# Mutating an antibody Fv against LexA

The target is the SOS-response repressor and protease LexA from Streptomycetaceae.

Target sequence: MTPGELVRRRREELGWSQSRLAQAAGTGQALISRIEQGRVSPTVQMLTRLADAMHAQLSLSFSPR

Starting Fv, numbered sequentially along each chain: VH: QVQLVQSGAEVKKPGSSVKVSCKASGGTFGNAIVSWVRQAPGQGLEWMGWIIAKDGATNYAQKFQGRVIITADESSNTAYMELNSLKSEDTAVYYCAKIQYILRITGNGFSDDIFDIWGQGTMVTVSS VL: DIVLTQTPLSLPVSLGDQASISCRSSQSLTKTSGYPSFHWYLQKPGQSPKLLIYKVSNRASGVPDRFSGSGSGTDFTLKISRVEAEDLGVYFCSQTEKGLRYTFGAGTKLELK

Predicted starting complex, target first:
Amino acid sequence: MTPGELVRRRREELGWSQSRLAQAAGTGQALISRIEQGRVSPTVQMLTRLADAMHAQLSLSFSPR
Amino acid sequence: QVQLVQSGAEVKKPGSSVKVSCKASGGTFGNAIVSWVRQAPGQGLEWMGWIIAKDGATNYAQKFQGRVIITADESSNTAYMELNSLKSEDTAVYYCAKIQYILRITGNGFSDDIFDIWGQGTMVTVSS
Amino acid sequence: DIVLTQTPLSLPVSLGDQASISCRSSQSLTKTSGYPSFHWYLQKPGQSPKLLIYKVSNRASGVPDRFSGSGSGTDFTLKISRVEAEDLGVYFCSQTEKGLRYTFGAGTKLELK
Repeated sequence: MTPGELVRRRREELGWSQSRLAQAAGTGQALISRIEQGRVSPTVQMLTRLADAMHAQLSLSFSPR
Repeated sequence: QVQLVQSGAEVKKPGSSVKVSCKASGGTFGNAIVSWVRQAPGQGLEWMGWIIAKDGATNYAQKFQGRVIITADESSNTAYMELNSLKSEDTAVYYCAKIQYILRITGNGFSDDIFDIWGQGTMVTVSS
Repeated sequence: DIVLTQTPLSLPVSLGDQASISCRSSQSLTKTSGYPSFHWYLQKPGQSPKLLIYKVSNRASGVPDRFSGSGSGTDFTLKISRVEAEDLGVYFCSQTEKGLRYTFGAGTKLELK
């Protein structure tokens, strides 16, 4: 699973369009589309903004399997 | 660790309203969903609606649209559920729950997780 | 709205038995990436409900591995490999597939024979 797939799955669970997510996160629909397709790797900061906009917390951790 | 403490039991007359509170103790609601679910005696769970305390966005079950008002006061870490025009079939235990969605990045990949905390429930009895 | 139908409504068991609870959805839950927003809750006697399994097969924190969830489309199953006393209570299936709007099954009471 990629970061883009994680974003797409949460967005679809909310029933949001890419444009709706872009508006909520203060970015453009084209960037959301590229992130979700895996054509752009989002920064941790961008992922945090997207998660917060989608009423989710971003958790970054190193964990042994 | 966050705990949800709900207001005490209430006895109400038909036609009146009830407002149940749900206070987050030991933390905040953050950007989590605060969901309201009721359970009539001996019956199953019935979702009423939710609110995002941080921005006030709400979502109501169709059955309760127009009768329920869910609000939150971020400064007091308290959410409220108000149910109007009470009938005897509204007799139930009313629960609040904090539902936290987590988008997780680990050394092994990416996942999405859910964590919940429930209040103790508030019995509302509607009788003449 | 999406209706969830649980079977059985009552499941008498002996401790140590395997238990299986089914939940059928009135609509297919495959819209979101093949990871249905389908969940199981347990309400033990006298307690509030608590998330048990989320998104079909993921155990919530602290849930022992004797609990497993499976299914896709319209058919979902919760299994308990060896029932223990603390597993008794009412199990509810739930879904949030469309816009985080919840519906619940009617519940399955897991109880001693």

All structures and binding effects here are model predictions, so experiments might show something different.

## Heavy Ile52 to Thr, Arg104 to Lys; light Thr32 to Ser, Glu97 to Gly

Q: Heavy Ile52 rests on target His55, and heavy Arg104 hydrogen-bonds to target Ser59. Light Thr32 contacts target Glu12, which light Glu97 grazes. Do these mutations improve complementarity?

A: No, predicted binding is about unchanged, and the starting design remains the parent sequence. Heavy Thr52 still meets target His55, while heavy Lys104, light Ser32 and light Gly97 make only faint contact. The lost hydrogen bond seems dispensable.

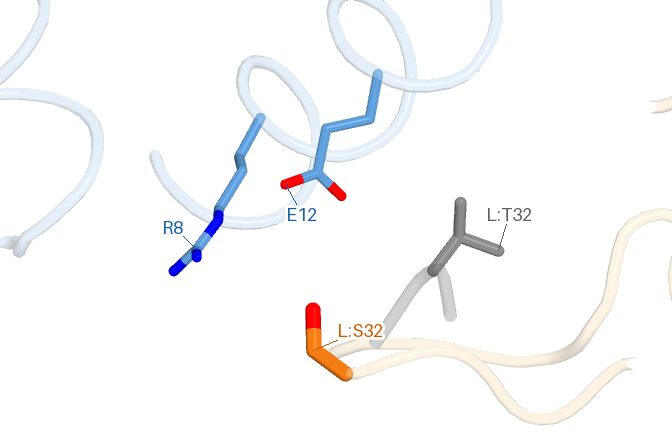
Light Thr32 to Ser near target Arg8 and Glu12, with the old binder overlaid on the new pose (old side chain gray, new orange, target blue). Each close-up shows one of several predicted models, with close polar atoms joined by dashes; the discussion ignores those that don't recur across predictions.

## Heavy Gln100 to Ser, Leu103 to Phe, Asn108 to Asp, Asp112 to Tyr

Q: Heavy Leu103 sits against target Leu6, Arg10, Ala51 and Ala56, and heavy Asp112 forms a salt bridge with target Arg9. Heavy Gln100 and Asn108 make little contact. True or false: these mutations change binding very little.

A: False; predicted binding deteriorates sharply. Heavy Phe103 adds target Met54 and Leu58, but heavy Tyr112 disengages, the pose shifts, and heavy Lys54 loses its salt bridge to target Asp52. Removing the aspartate's charge may contribute.

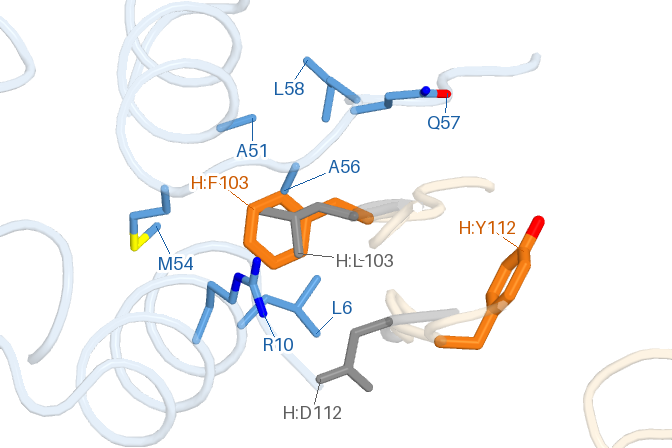
Heavy Leu103 to Phe and Asp112 to Tyr, with target Leu6, Arg10, Met54 and Leu58.

## Heavy Leu103 to Arg, Phe110 to Ala, Asp112 to Thr; light Glu97 to Thr

Q: Heavy Leu103, Phe110 and Asp112 all contact target Leu6, while light Glu97 brushes target Glu12 and Glu13. Is this mutant likely to be stickier?

A: No, it is predicted to be far less sticky. No reliable pose emerges, so its contacts are unknown. Adding charge and removing an aromatic ring may both disrupt this largely nonpolar patch.

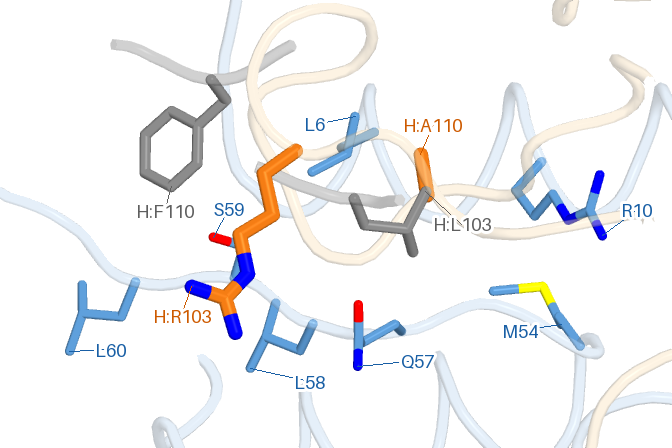
Heavy Leu103 to Arg and Phe110 to Ala, overlaid on the parent pose near target Leu6, Arg10 and Met54.

## Heavy Leu103 to Ala

Q: Besides its side-chain packing, heavy Leu103 pairs its backbone with target Gln57 and Ser59. Assess whether shortening it to alanine damages binding.

A: It doesn't; predicted binding is stable, and the parent sequence stays. Alanine keeps the backbone hydrogen bonds and the contact with target Leu6, suggesting that leucine's other packing adds little.

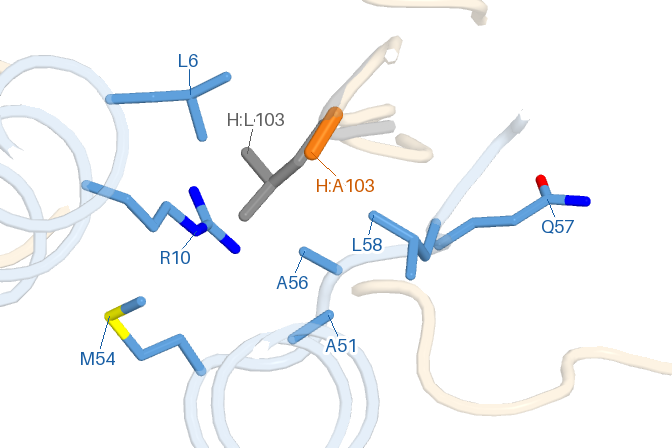
Heavy Leu103 to Ala among target Leu6, Arg10, Ala51 and Ala56.

## Light Ser33 to Asp

Q: Light Ser33, in CDR-L1, lies against target Arg9. State whether aspartate here is favourable or unfavourable.

A: Favourable: predicted binding improves, and this mutant becomes the parent sequence. Light Asp33 forms a salt bridge with target Arg8. A carboxylate probably suits this arginine-rich stretch of helix, enough to outweigh lost packing on target Leu6 and a lost salt bridge between light Lys55 and target Glu13.

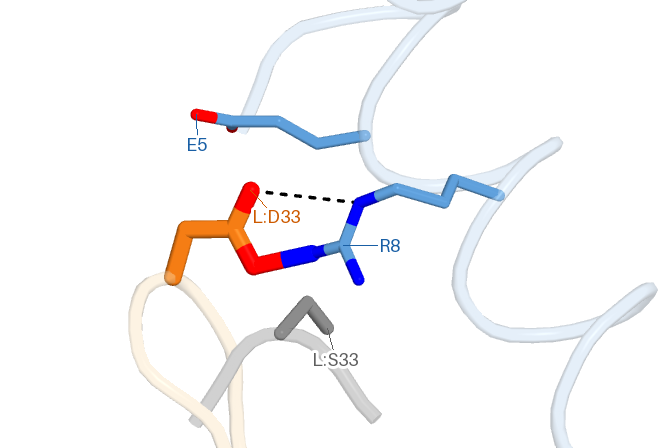
Light Ser33 to Asp near target Glu5 and Arg8, with the old binder overlaid on the new pose.

## Heavy Asn108 to Val, Ser111 to Asp; light Asp33 to Met, Gly99 to Thr

Q: Light Asp33 pairs with target Arg8, and light Gly99 shares a backbone hydrogen bond with target Glu13. Both heavy residues make little contact. Do these mutations help or hurt?

A: They hurt predicted binding badly. Light Met33 lies against target Glu5 and Arg8 but cannot form a salt bridge, a plausible cost. Light Thr99 keeps the backbone bond and adds target Leu14, while the heavy positions remain peripheral.

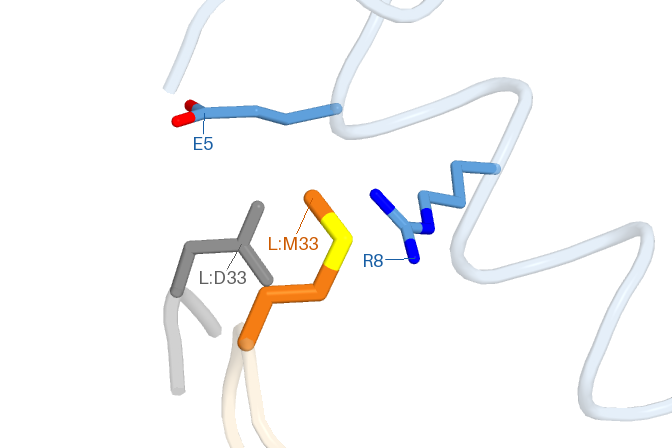
Light Asp33 to Met beside target Glu5 and Arg8.

## Heavy Phe110 to Tyr, Asp112 to Leu; light Ser37 to Asn, Glu97 to Gly

Q: Heavy Phe110 and Asp112 touch target Pro3 and Leu6, respectively. Light Ser37 hydrogen-bonds to target Glu13, and light Glu97 now forms a salt bridge with target Arg9. Do these mutations improve complementarity?

A: No, predicted binding worsens greatly, and the binder cannot be placed with confidence. Removing acidic groups near the target's arginines may be partly responsible.

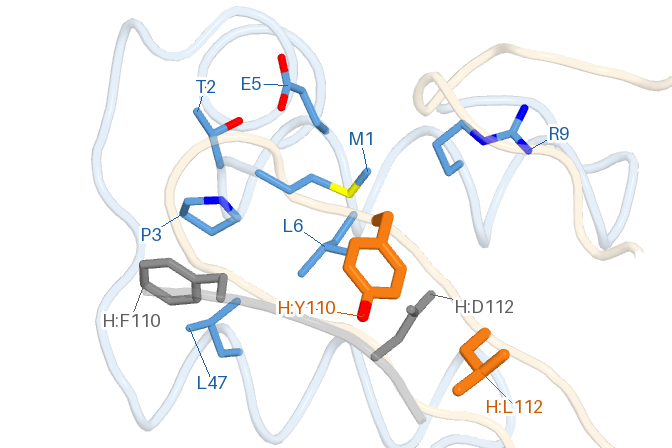
Heavy Phe110 to Tyr and Asp112 to Leu, overlaid on the parent pose near target Pro3, Leu6 and Arg9.

## Heavy Ile102 to Thr, Leu103 to Ser; light Tyr35 to Pro, Gly99 to Arg

Q: Heavy Ile102 skims target Gln57 and Ser59, whose backbone pairs with heavy Leu103. The backbones of light Tyr35 and Gly99 bond to target Arg9 and Glu13, respectively. True or false: this mutant binds much like the parent sequence.

A: False; modelled binding deteriorates severely, leaving no trustworthy pose. Proline could distort CDR-L1, or arginine could crowd the space around the former glycine, but neither is tested alone.

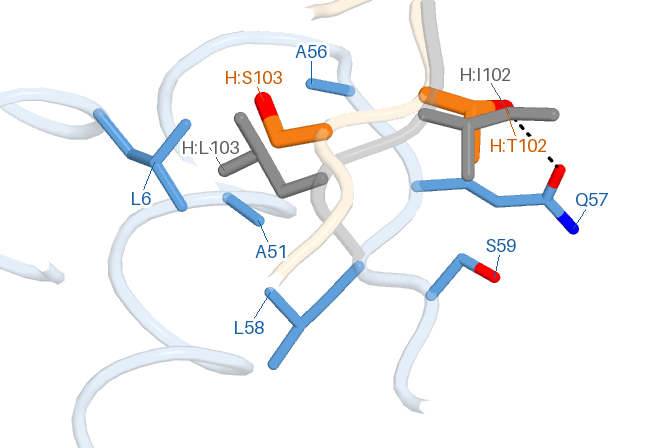
Heavy Leu103 to Ser and Ile102 to Thr, with target Ala56, Gln57 and Ser59.

## Heavy Ile52 to Leu, Phe110 to Tyr, Ser111 to Asn; light Pro36 to Leu

Q: Heavy Ile52 meets target His55, and heavy Phe110 meets target Pro3. Heavy Ser111 grazes target Leu6, and light Pro36 grazes target Arg9. Is this mutant likely to be stickier?

A: No, it is expected to be much less sticky. Heavy Leu52 keeps its contact, and heavy Tyr110 spreads over target Met1, Thr2, Pro3 and Leu6. However, target Glu13 loses packing from light Ser37 and a hydrogen bond from light Thr96, perhaps because removing proline reshapes CDR-L1.

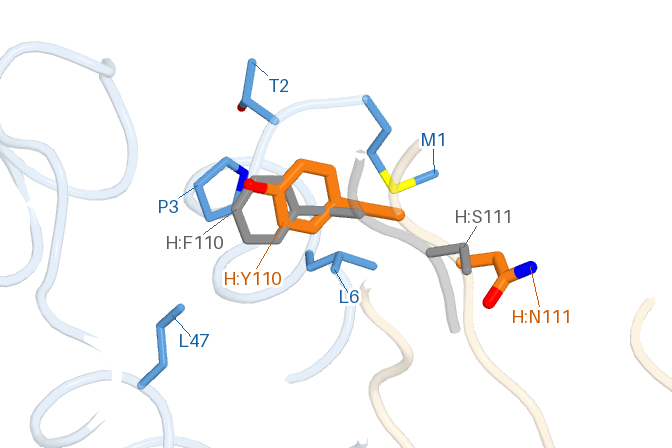
Heavy Phe110 to Tyr and Ser111 to Asn, with target Met1, Thr2, Pro3 and Leu6.

## Heavy Arg104 to Ile

Q: Heavy Arg104, in CDR-H3, hydrogen-bonds to target Ser59. Assess whether isoleucine damages binding.

A: It doesn't; computed binding holds steady, and the parent sequence is kept. Isoleucine only brushes target Ser59 and Ser61, while heavy Leu103 and Phe110 gain some packing. Again, the arginine's hydrogen bond appears unnecessary.

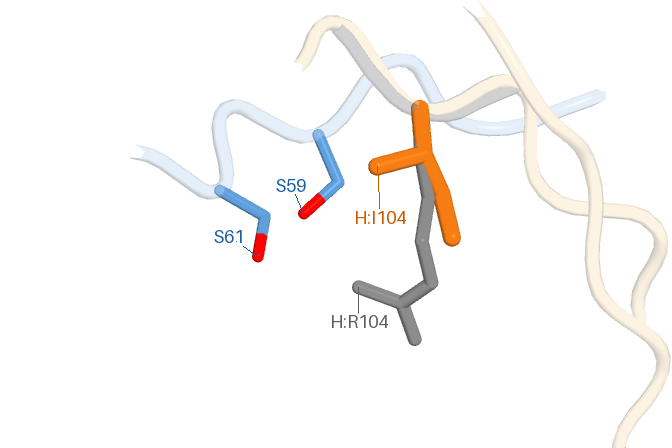
Heavy Arg104 to Ile beside target Ser59 and Ser61.

## Heavy Asn31 to Asp, Phe110 to Met; light Tyr35 to Met, Ser37 to Ile

Q: Heavy Asn31 hydrogen-bonds to target Asp52 and Ala56, and light Ser37 to target Glu13. Heavy Phe110 and light Tyr35 cover target Pro3 and Met1, respectively. State whether these mutations are favourable or unfavourable.

A: Strongly unfavourable in the prediction, with no dependable pose. An aspartate facing target Asp52 could be repelled, and isoleucine has no hydroxyl to offer target Glu13.

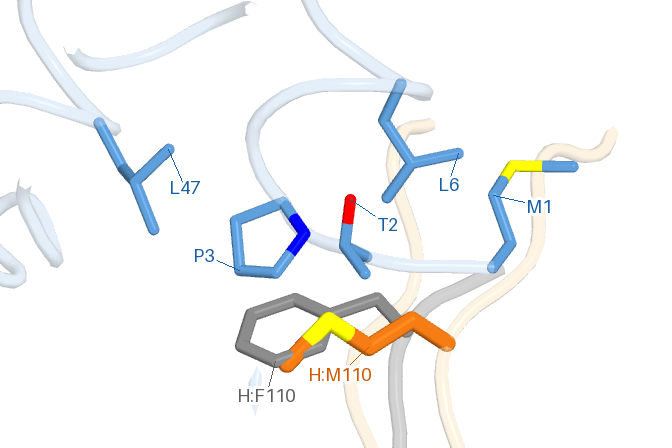
Heavy Phe110 to Met, with target Met1, Pro3 and Leu6.

## Heavy Ile52 to Thr, Asp55 to Tyr, Leu103 to Phe, Phe115 to Lys

Q: Heavy Ile52 contacts target His55, which heavy Asp55 grazes. Heavy Leu103 rests on target Ala51 and Ala56, and heavy Phe115 has no lasting target contact. Do these mutations help or hurt?

A: They help predicted binding, and all pass into the parent sequence. Heavy Phe103 keeps the earlier contacts and adds target Leu6, Val7, Arg10, Leu47, Met54 and Leu58. Heavy Tyr55 hydrogen-bonds to target Asp52, heavy Thr52 retains target His55, and heavy Lys115 stays off the target.

The phenyl ring may fill this hydrophobic pocket as neither leucine nor alanine does, and tyrosine may relieve repulsion between aspartates. Neither effect is isolated, and heavy Phe103 also appears in an earlier mutant with much weaker predicted binding.

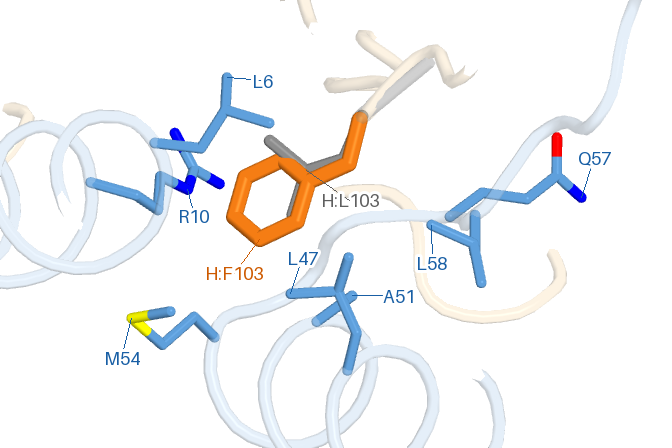
Heavy Leu103 to Phe among target Leu6, Leu47, Met54 and Leu58.

## Heavy Tyr101 to Ile, Phe110 to Trp; light Asp33 to Asn, Gly99 to Lys

Q: Heavy Tyr101 contacts target Arg10 and Ala56, and heavy Phe110 covers target Thr2, Pro3, Leu6 and Leu47. Light Asp33 now pairs with target Arg8 and Arg9, and light Gly99 bonds to target Glu13. Do these mutations improve complementarity?

A: No, modelled binding is far worse. Heavy Ile101, heavy Trp110 and light Lys99 preserve those contacts, but neutral light Asn33 loses the salt bridges. Heavy Phe103 also loses target Val7 and Leu47. Both losses could matter.

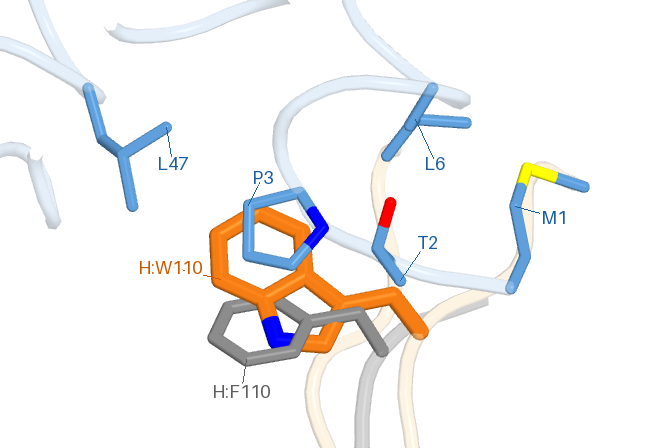
Heavy Phe110 to Trp, with target Met1, Pro3, Leu6 and Leu47.

## Heavy Phe103 to Leu, Thr106 to Ile, Asp112 to Asn; light Lys98 to Gly

Q: Heavy Phe103 occupies the pocket, and heavy Asp112 touches target Leu6. Heavy Thr106 skims target Ser61 and Phe62, and light Lys98 skims target Glu13. True or false: these mutations change binding very little.

A: False; predicted binding falls steeply. Heavy Leu103 no longer packs against target Val7, Leu47, Met54 or Leu58, and the other new residues make only glancing contact. A less filled pocket and the missing aspartate charge are both plausible causes.

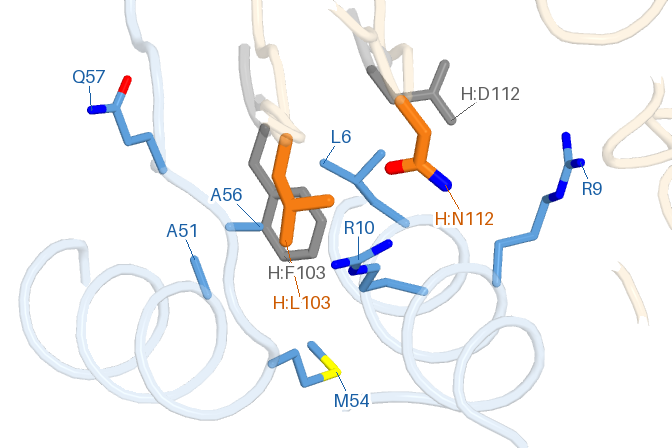
Heavy Phe103 to Leu and Asp112 to Asn, with target Leu6, Arg9, Arg10 and Met54.

## Heavy Gly107 to Trp

Q: Heavy Gly107, in CDR-H3, just reaches target Ser61 and Phe62. Is tryptophan likely to make the binder stickier?

A: No, predicted binding is about unchanged, so the parent sequence stands. Tryptophan only grazes target Ser61 and Ser63, and probably finds nowhere to bury its ring.

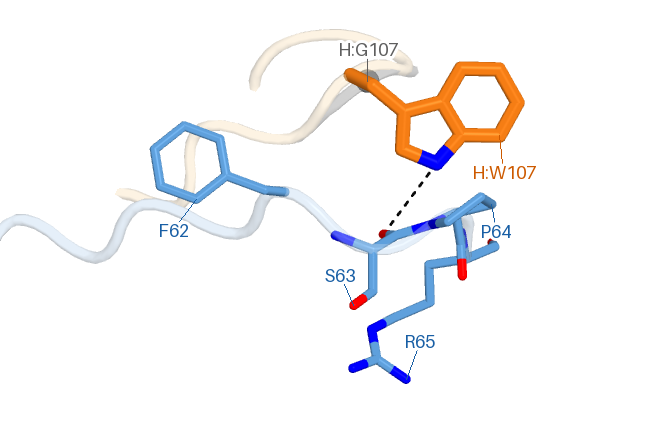
Heavy Gly107 to Trp near target Phe62, Ser63, Pro64 and Arg65.

## The resulting design

The best design combines light Ser33 to Asp with heavy Ile52 to Thr, Asp55 to Tyr, Leu103 to Phe and Phe115 to Lys. It is predicted to bind far better than the start, with a confidently modelled interface.

Final sequence: VH: QVQLVQSGAEVKKPGSSVKVSCKASGGTFGNAIVSWVRQAPGQGLEWMGWITAKYGATNYAQKFQGRVIITADESSNTAYMELNSLKSEDTAVYYCAKIQYIFRITGNGFSDDIKDIWGQGTMVTVSS VL: DIVLTQTPLSLPVSLGDQASISCRSSQSLTKTDGYPSFHWYLQKPGQSPKLLIYKVSNRASGVPDRFSGSGSGTDFTLKISRVEAEDLGVYFCSQTEKGLRYTFGAGTKLELK

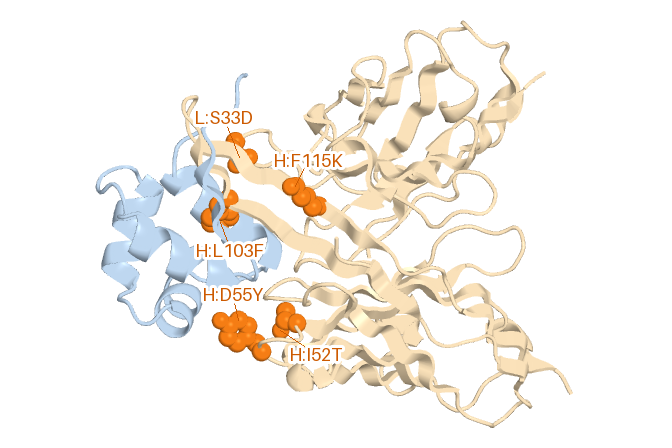
The final complex, with LexA pale blue, the binder pale orange and side chains that differ from the start as orange spheres.

## What LexA wants from a binder

The predictions favour a CDR-H3 whose heavy residues 101, 103 and 105 pair backbones with the target strand from Gln57 to Ser61. They also favour heavy Phe103 in the hydrophobic pocket, heavy Phe110 over target Pro3 and Leu6, and hydrogen-bond donors or positive charge near target Asp52 (heavy Asn31, Lys54 and Tyr55), though these contributions are not isolated.

The clearest predicted gain is an acidic side chain at light 33, facing target Arg8 and Arg9. Nearby, light Ser37, Thr96 and Gly99 hold target Glu13 through hydrogen bonds.

Avoid neutralising light Asp33, and be wary of replacing heavy Phe110 or Asp112, or light Tyr35, Ser37 or Gly99. Every such mutant has much worse predicted binding, although each carries other mutations too. Heavy 104 and 107 tolerate the single mutations tried, without predicted benefit.